A single phenylalanine stands out in the loops of this target, a zinc finger protein. It is the only aromatic residue in a site otherwise rich in threonine, proline and arginine. The binder designed against it was a helical minibinder of 67 residues.

Target sequence: MSEIVVYELDRPGAARSPAASSAGPASGAERRVRKVHAAPAAPGSRTTTGPRTLCGKDTFAMETAGWKPSEHPGAPWYPEEHASVVCPDCDAVMET

Starting binder: SEIDRILRFFREFFARKGPEAMQYYDAIARAAREMSADEFRRRAEIHVREKAAIFPGLEEEWRRRFG

Here is the predicted structure of the unmutated complex.
Amino acid sequence: MSEIVVYELDRPGAARSPAASSAGPASGAERRVRKVHAAPAAPGSRTTTGPRTLCGKDTFAMETAGWKPSEHPGAPWYPEEHASVVCPDCDAVMET
Amino acid sequence: SEIDRILRFFREFFARKGPEAMQYYDAIARAAREMSADEFRRRAEIHVREKAAIFPGLEEEWRRRFG
């Protein structure tokens, strides 16, 4: 079984509505990664996730990372630029 | 509503694939309660593209109904 890295993103508008949101413009900008999770690959695939992360969250709204742990031997299971937001529950499972 | 039409599409499609596939519909339905219609439509389109590899016909049927 292989795991796939997925990103929990900030909710739209959370950081963009400081005083009052008069009209929330549709943002095409890339949303920030709030947390990095791991999810099992769906049966029969190496590239798409099953429905939930190792910590039990739904993957539907998460973005599949273009970064694959199997392509970076010797590195952590997650991209290092996101180390500060790694899900500790997923990390505990991945480290076993 | 557009959310309801999209949910019906996924429910009908995944029901034909069996009870384990319905876990994907259940997650979609949970997420729909927390999203705007525009965001939900965007996530649904991404989901269809990503899951096309494991669900034959999904992307074709999506395109036929939603463009």

Every structure and every verdict on binding here came from computation, and none from experiment.

At the start, binder residues I28, A31, M35, F40, R43 and H47 surrounded that phenylalanine, the target's F60. Binder Q23 and Y24, on helix 2, lay against target P51, while K51 and I54, on helix 3, met the target's threonine-rich loop at T48. Each step made substitutions in the parent, the best binder up to that point, and was compared with it.

## Step 1: I28Y

I28Y was predicted to impair binding. On helix 2, isoleucine and tyrosine both packed against target F60, and the variant even gained a hydrogen bond from binder H47 to the F60 backbone. These contacts did not explain the loss, though a large polar ring may have suited the space less well than a compact aliphatic group. I28 stayed.

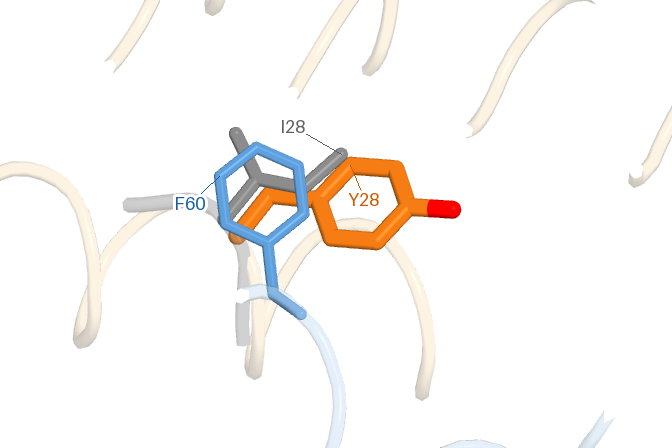
I28Y beside target F60, with the old side chain in gray, the new one in orange and target residues in blue. In every panel, a dashed line is a polar contact in that particular model; the text counts only contacts that most of the models share.

## Step 2: A27T/A44M/I54A

With A27T/A44M/I54A, predicted affinity was much lower. In the parent, A27 rested against target D58, A44 grazed target F60, and I54 packed against target T48. The variant could not be placed reliably, so its contacts were unknown. Enlarging the alanines may have crowded the interface, or trimming I54 may have removed support. The parent was retained.

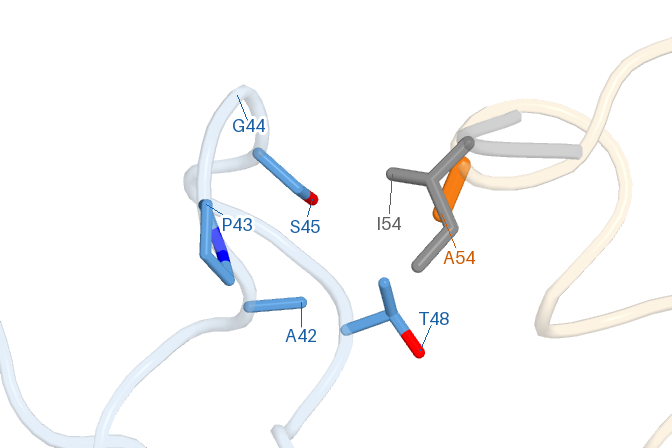
I54A near target A42, S45 and T48, with the variant laid onto the parent's pose.

## Step 3: A37P

A37P brought a predicted gain. Neither side chain at this position, at the start of helix 3, made a steady target contact, and binder Q23 lost its hydrogen bond to target R52. The interface therefore offered no explanation. Proline is often comfortable in the first turn of a helix and may have steadied the binder's shape. This variant became the parent.

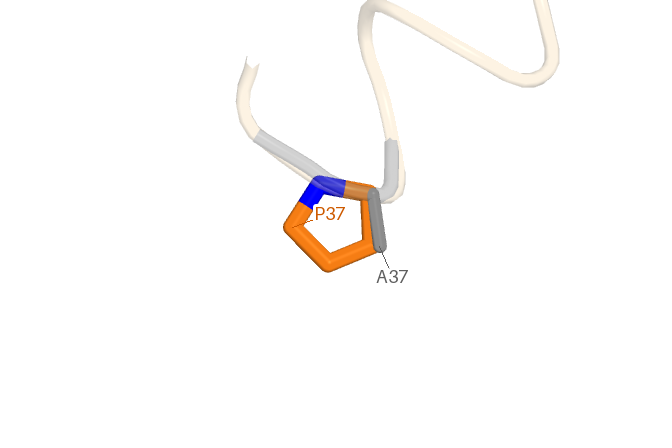
A37P, with no target residue close enough to be drawn.

## Step 4: Q23R/K51A

The Q23R/K51A variant was far less likely to bind, by the model, and its placement was uncertain. Binder Q23 had packed against target P51, while binder K51 had hydrogen-bonded to the target's T48 and T49. Alanine cannot make those side-chain bonds, and arginine at 23 would bring positive charge near target R52. Either could have mattered, and both were discarded.

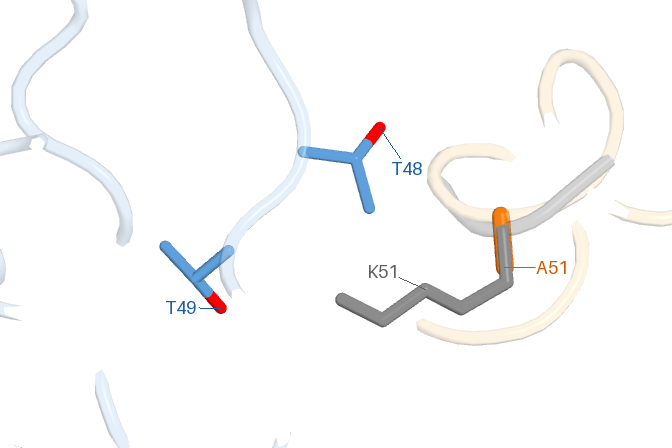
K51A beside target T48 and T49.

## Step 5: E2R/Q23E/A53E

E2R/Q23E/A53E was predicted to improve binding. Binder E23 kept the packing against target P51 and added a salt bridge to target R52. On helix 3, E53 hydrogen-bonded to target S45 and T47, where alanine had made no steady contact. Position 2 had no lasting target contact before or after.

A carboxylate pairs well with arginine and accepts hydrogen bonds from serine and threonine, so the glutamates were plausible sources of the gain, although neither was tested alone. All three substitutions were carried forward.

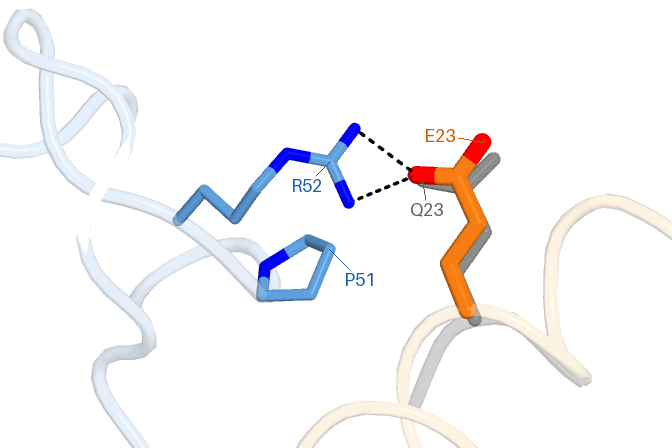
Q23E beside target P51 and R52.

## Step 6: M35L

Predicted affinity was essentially unchanged by M35L. From the loop between helices 2 and 3, methionine had packed against target F60 and A61, which the shorter leucine only brushed. This suggested some tolerance for looser hydrophobic packing here. M35 remained in the parent.

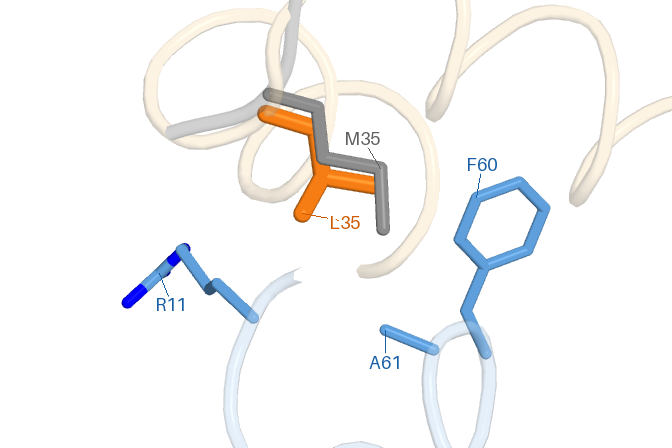
M35L near target R11, F60 and A61.

## Step 7: E23R/E39D/A44N

E23R/E39D/A44N gave a large predicted loss. Arginine at 23 gave up the salt bridge to target R52 and scarcely reached target P51. Binder D39 traded packing on target P12 for a salt bridge to target R11, and binder N44 pressed against target F60. Reversing the charge near R52 was a plausible cause, but so was placing a polar amide against an aromatic ring. None of the three was kept.

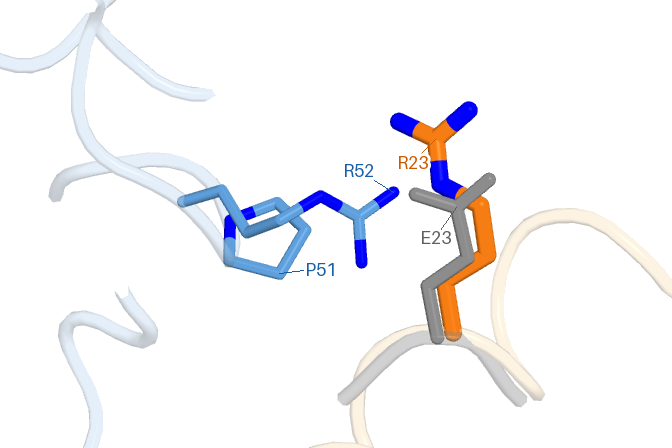
E23R near target P51 and R52.

## Step 8: E23Q/M35H/I54V

By the model, E23Q/M35H/I54V made binding much less likely. Neutral Q23 still lay against target P51 but lacked the salt bridge to R52. Binder H35 lost contact with target F60 and only skimmed A61, while binder R43 lost its hydrogen bond to the F60 backbone. V54 packed against target A42 and S45 as well as T48, yet these extra neighbors evidently did not offset the other changes. The parent stood.

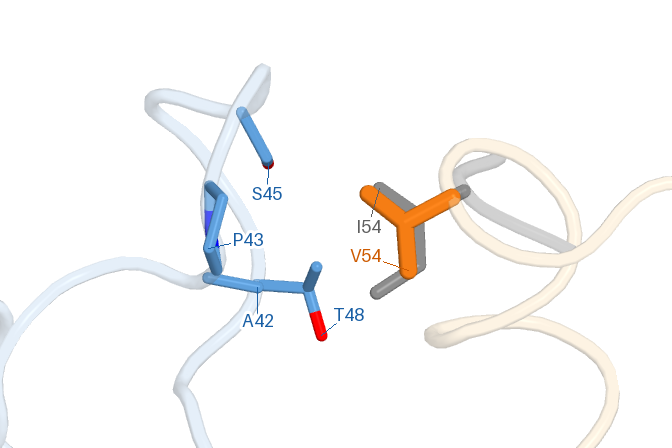
I54V among target A42, P43, S45 and T48.

## Step 9: A31L/E53M

A31L/E53M was predicted to impair binding severely. Leucine on helix 2 touched target D58 as well as F60, while methionine at 53 lost the hydrogen bonds to target S45 and T47. Elsewhere, binder E39 stopped packing on target P12, and binder K51 on target T48. The bulkier leucine may have shifted the binder, and methionine was a poor chemical match for hydroxyl groups. The pair was dropped.

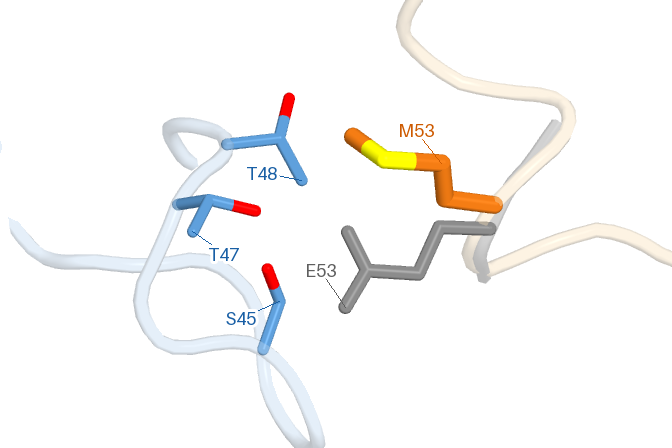
E53M near target S45, T47 and T48.

## Step 10: E39R/E50Y

Predicted affinity fell sharply with E39R/E50Y, and no trustworthy pose emerged. Binder E39 had packed against target P12, and E50 had lightly touched target T48 and T64. Position 39 lay within reach of the target's R11 and R31, so an arginine there may have been repelled. A bulky tyrosine at 50 could also have interfered. Both glutamates stayed.

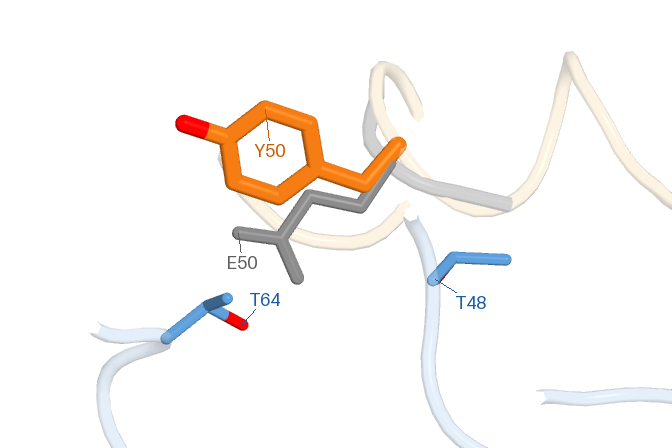
E50Y near target T48 and T64, with the variant laid onto the parent's pose.

## Step 11: E39D/R43I/K51P

A large predicted loss followed E39D/R43I/K51P, whose position on the target was left in doubt. Besides shortening E39, this step replaced R43, which had hydrogen-bonded to the backbone of target F60 and M62, and K51, which had bonded to target T48 and the T49 backbone. Neither isoleucine nor proline has a side chain able to make such bonds, and proline may also have distorted helix 3. The variant was set aside.

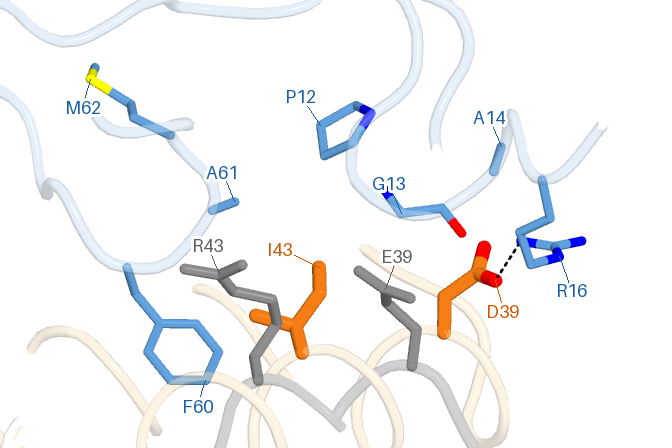
R43I and E39D near target P12, F60, A61 and M62.

## Step 12: F55Y

F55Y left the binder about as likely to bind, by the model. Neither ring made steady contact with the target from this loop after helix 3. A salt bridge appeared between binder R43 and target E63, but brought no clear predicted benefit. F55 was retained.

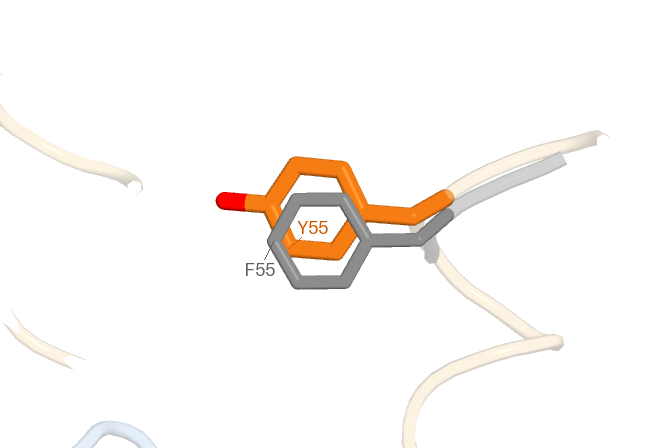
F55Y, with no target residue within drawing range.

## Step 13: A27V

Predicted affinity was lower with A27V. Alanine had packed against target D58, whereas valine also reached target P51 and F60. As this substitution came alone, it showed that a wider set of contacts need not mean a better predicted fit. A side chain branched close to the backbone probably crowded this spot, or suited helix 2 less well, and either reading would also fit the threonine in step 2. A27 stayed.

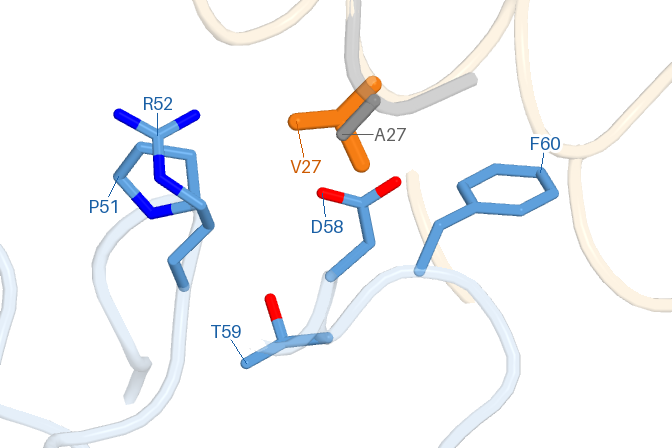
A27V among target P51, D58 and F60.

## Step 14: E23D/R43Q/A44L

E23D/R43Q/A44L was predicted to weaken binding greatly. Binder D23 preserved both the packing on target P51 and the salt bridge to R52, which pointed suspicion toward the other two substitutions. Q43 still packed against target F60 and A61 but lost arginine's backbone hydrogen bonds, and L44 added bulk against F60. Hydrogen bonding to target T48 also passed from binder K51 to E53. The parent was unchanged.

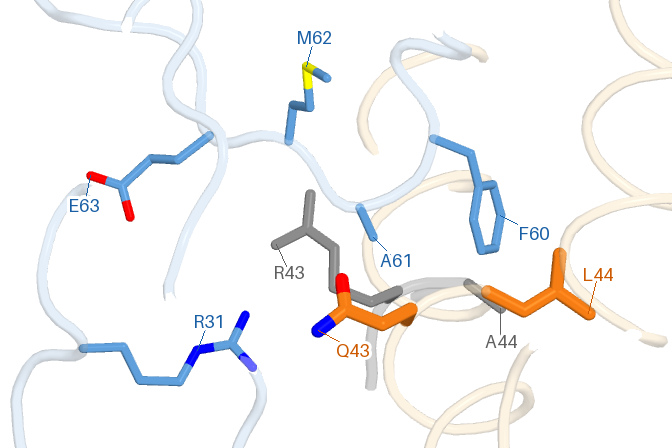
R43Q and A44L near target F60, A61, M62 and E63.

## Step 15: E50K/E53A

For E50K/E53A, the predicted loss was large. Binder K50 formed a salt bridge to target E63, as did binder R43, but A53 no longer bonded to target S45 and T47. The new ion pairs may have been worth less than those hydrogen bonds, a reading consistent with step 9, although an unfavorable effect of K50 could not be excluded. Neither substitution was adopted.

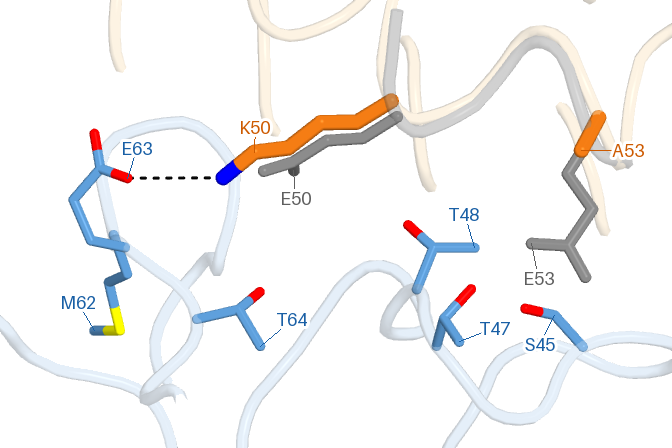
E50K and E53A near target S45, T47, T48 and E63.

## Step 16: F14Y/R42Q

Predicted affinity was higher with F14Y/R42Q. Binder R42, on helix 3, had sat close to the like-charged target R31, and neutral glutamine removed that pairing without making a steady contact. Position 14, on helix 1, had no regular target partner in either form, but binder Y24 gained a hydrogen bond to the backbone of target T49. Relief of repulsion was a reasonable explanation, though Y14 may have helped indirectly. Both substitutions entered the parent.

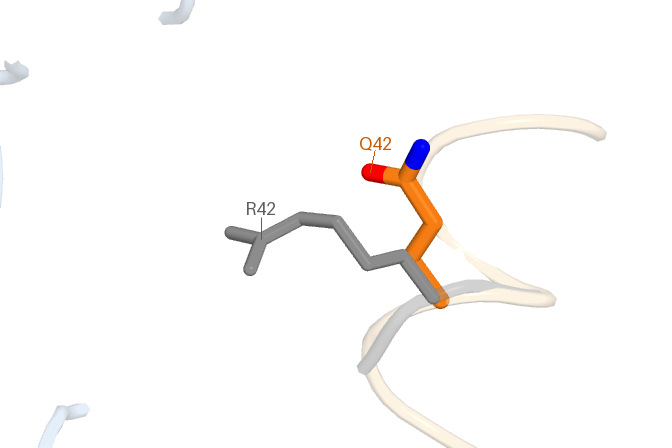
R42Q, with no target residue near enough to appear.

## Step 17: E23K/E53F

The model made E23K/E53F far less likely to bind. Binder K23 still packed against target P51 but could not form the salt bridge to R52. F53 lay against target S45 without the hydrogen bonds to S45 and T47. Both carboxylates introduced in step 5 were gone at once, so their separate contributions remained unresolved. The parent kept its glutamates.

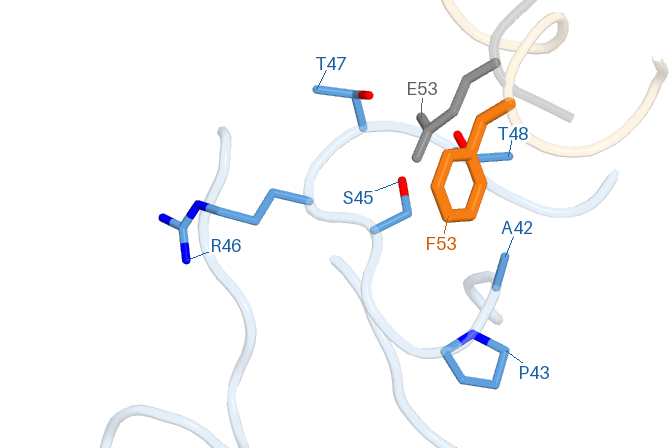
E53F near target S45, T47 and T48.

## Step 18: Y24I

Y24I alone caused a large predicted loss and left no dependable pose. The tyrosine had packed against target G50 and P51 and hydrogen-bonded to the T49 backbone. A flat ring can lie closely along glycine and proline while its hydroxyl reaches a polar partner. Isoleucine offers neither feature, which probably accounted for the result. Y24 stayed.

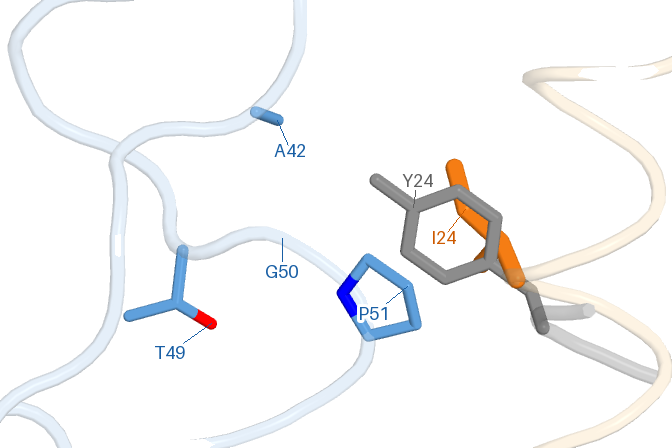
Y24I near target T49, G50 and P51.

## What the predictions favor

The best design was the parent from step 16, which differed from the start by E2R/F14Y/Q23E/A37P/R42Q/A53E. Its modelled interface was confident, and it was predicted to bind far better than the starting binder.

Final binder: SRIDRILRFFREFYARKGPEAMEYYDAIARAAREMSPDEFRQRAEIHVREKAEIFPGLEEEWRRRFG

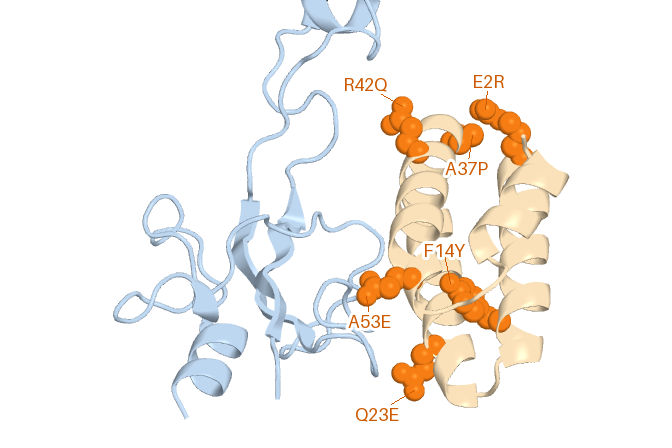
The whole final complex, with the target in pale blue, the binder in pale orange and side chains that differ from the start as orange spheres.

Around target F60, the predictions favored a close-fitting cradle of binder I28, A31, F40 and H47, with methionine or leucine at 35. Binder R43 added hydrogen bonds to the target backbone and a salt bridge to E63. Extra bulk at 27 or 28 lowered predicted affinity on its own, and larger residues at 31 and 44 appeared only in combinations with predicted losses.

Along the target's stretch from S45 to P51, the favored binder had tyrosine at 24, lysine at 51 and glutamate at 53 for hydrogen bonding, with I54 for packing. The evidence was most direct for Y24, since the others were changed only in combination.

Near the target's arginines, the predictions favored acidic side chains at binder positions 23 and 39, facing R52 and R31, and a neutral one at 42. Binder R30 paired with target D58 despite lying near R52, and was never varied. Proline at 37 helped in the model without steady target contact. The changes to avoid, on these predictions, were new positive charge beside the target's arginines, added bulk around F60, and the loss of side chains that hydrogen-bond to the target's loops.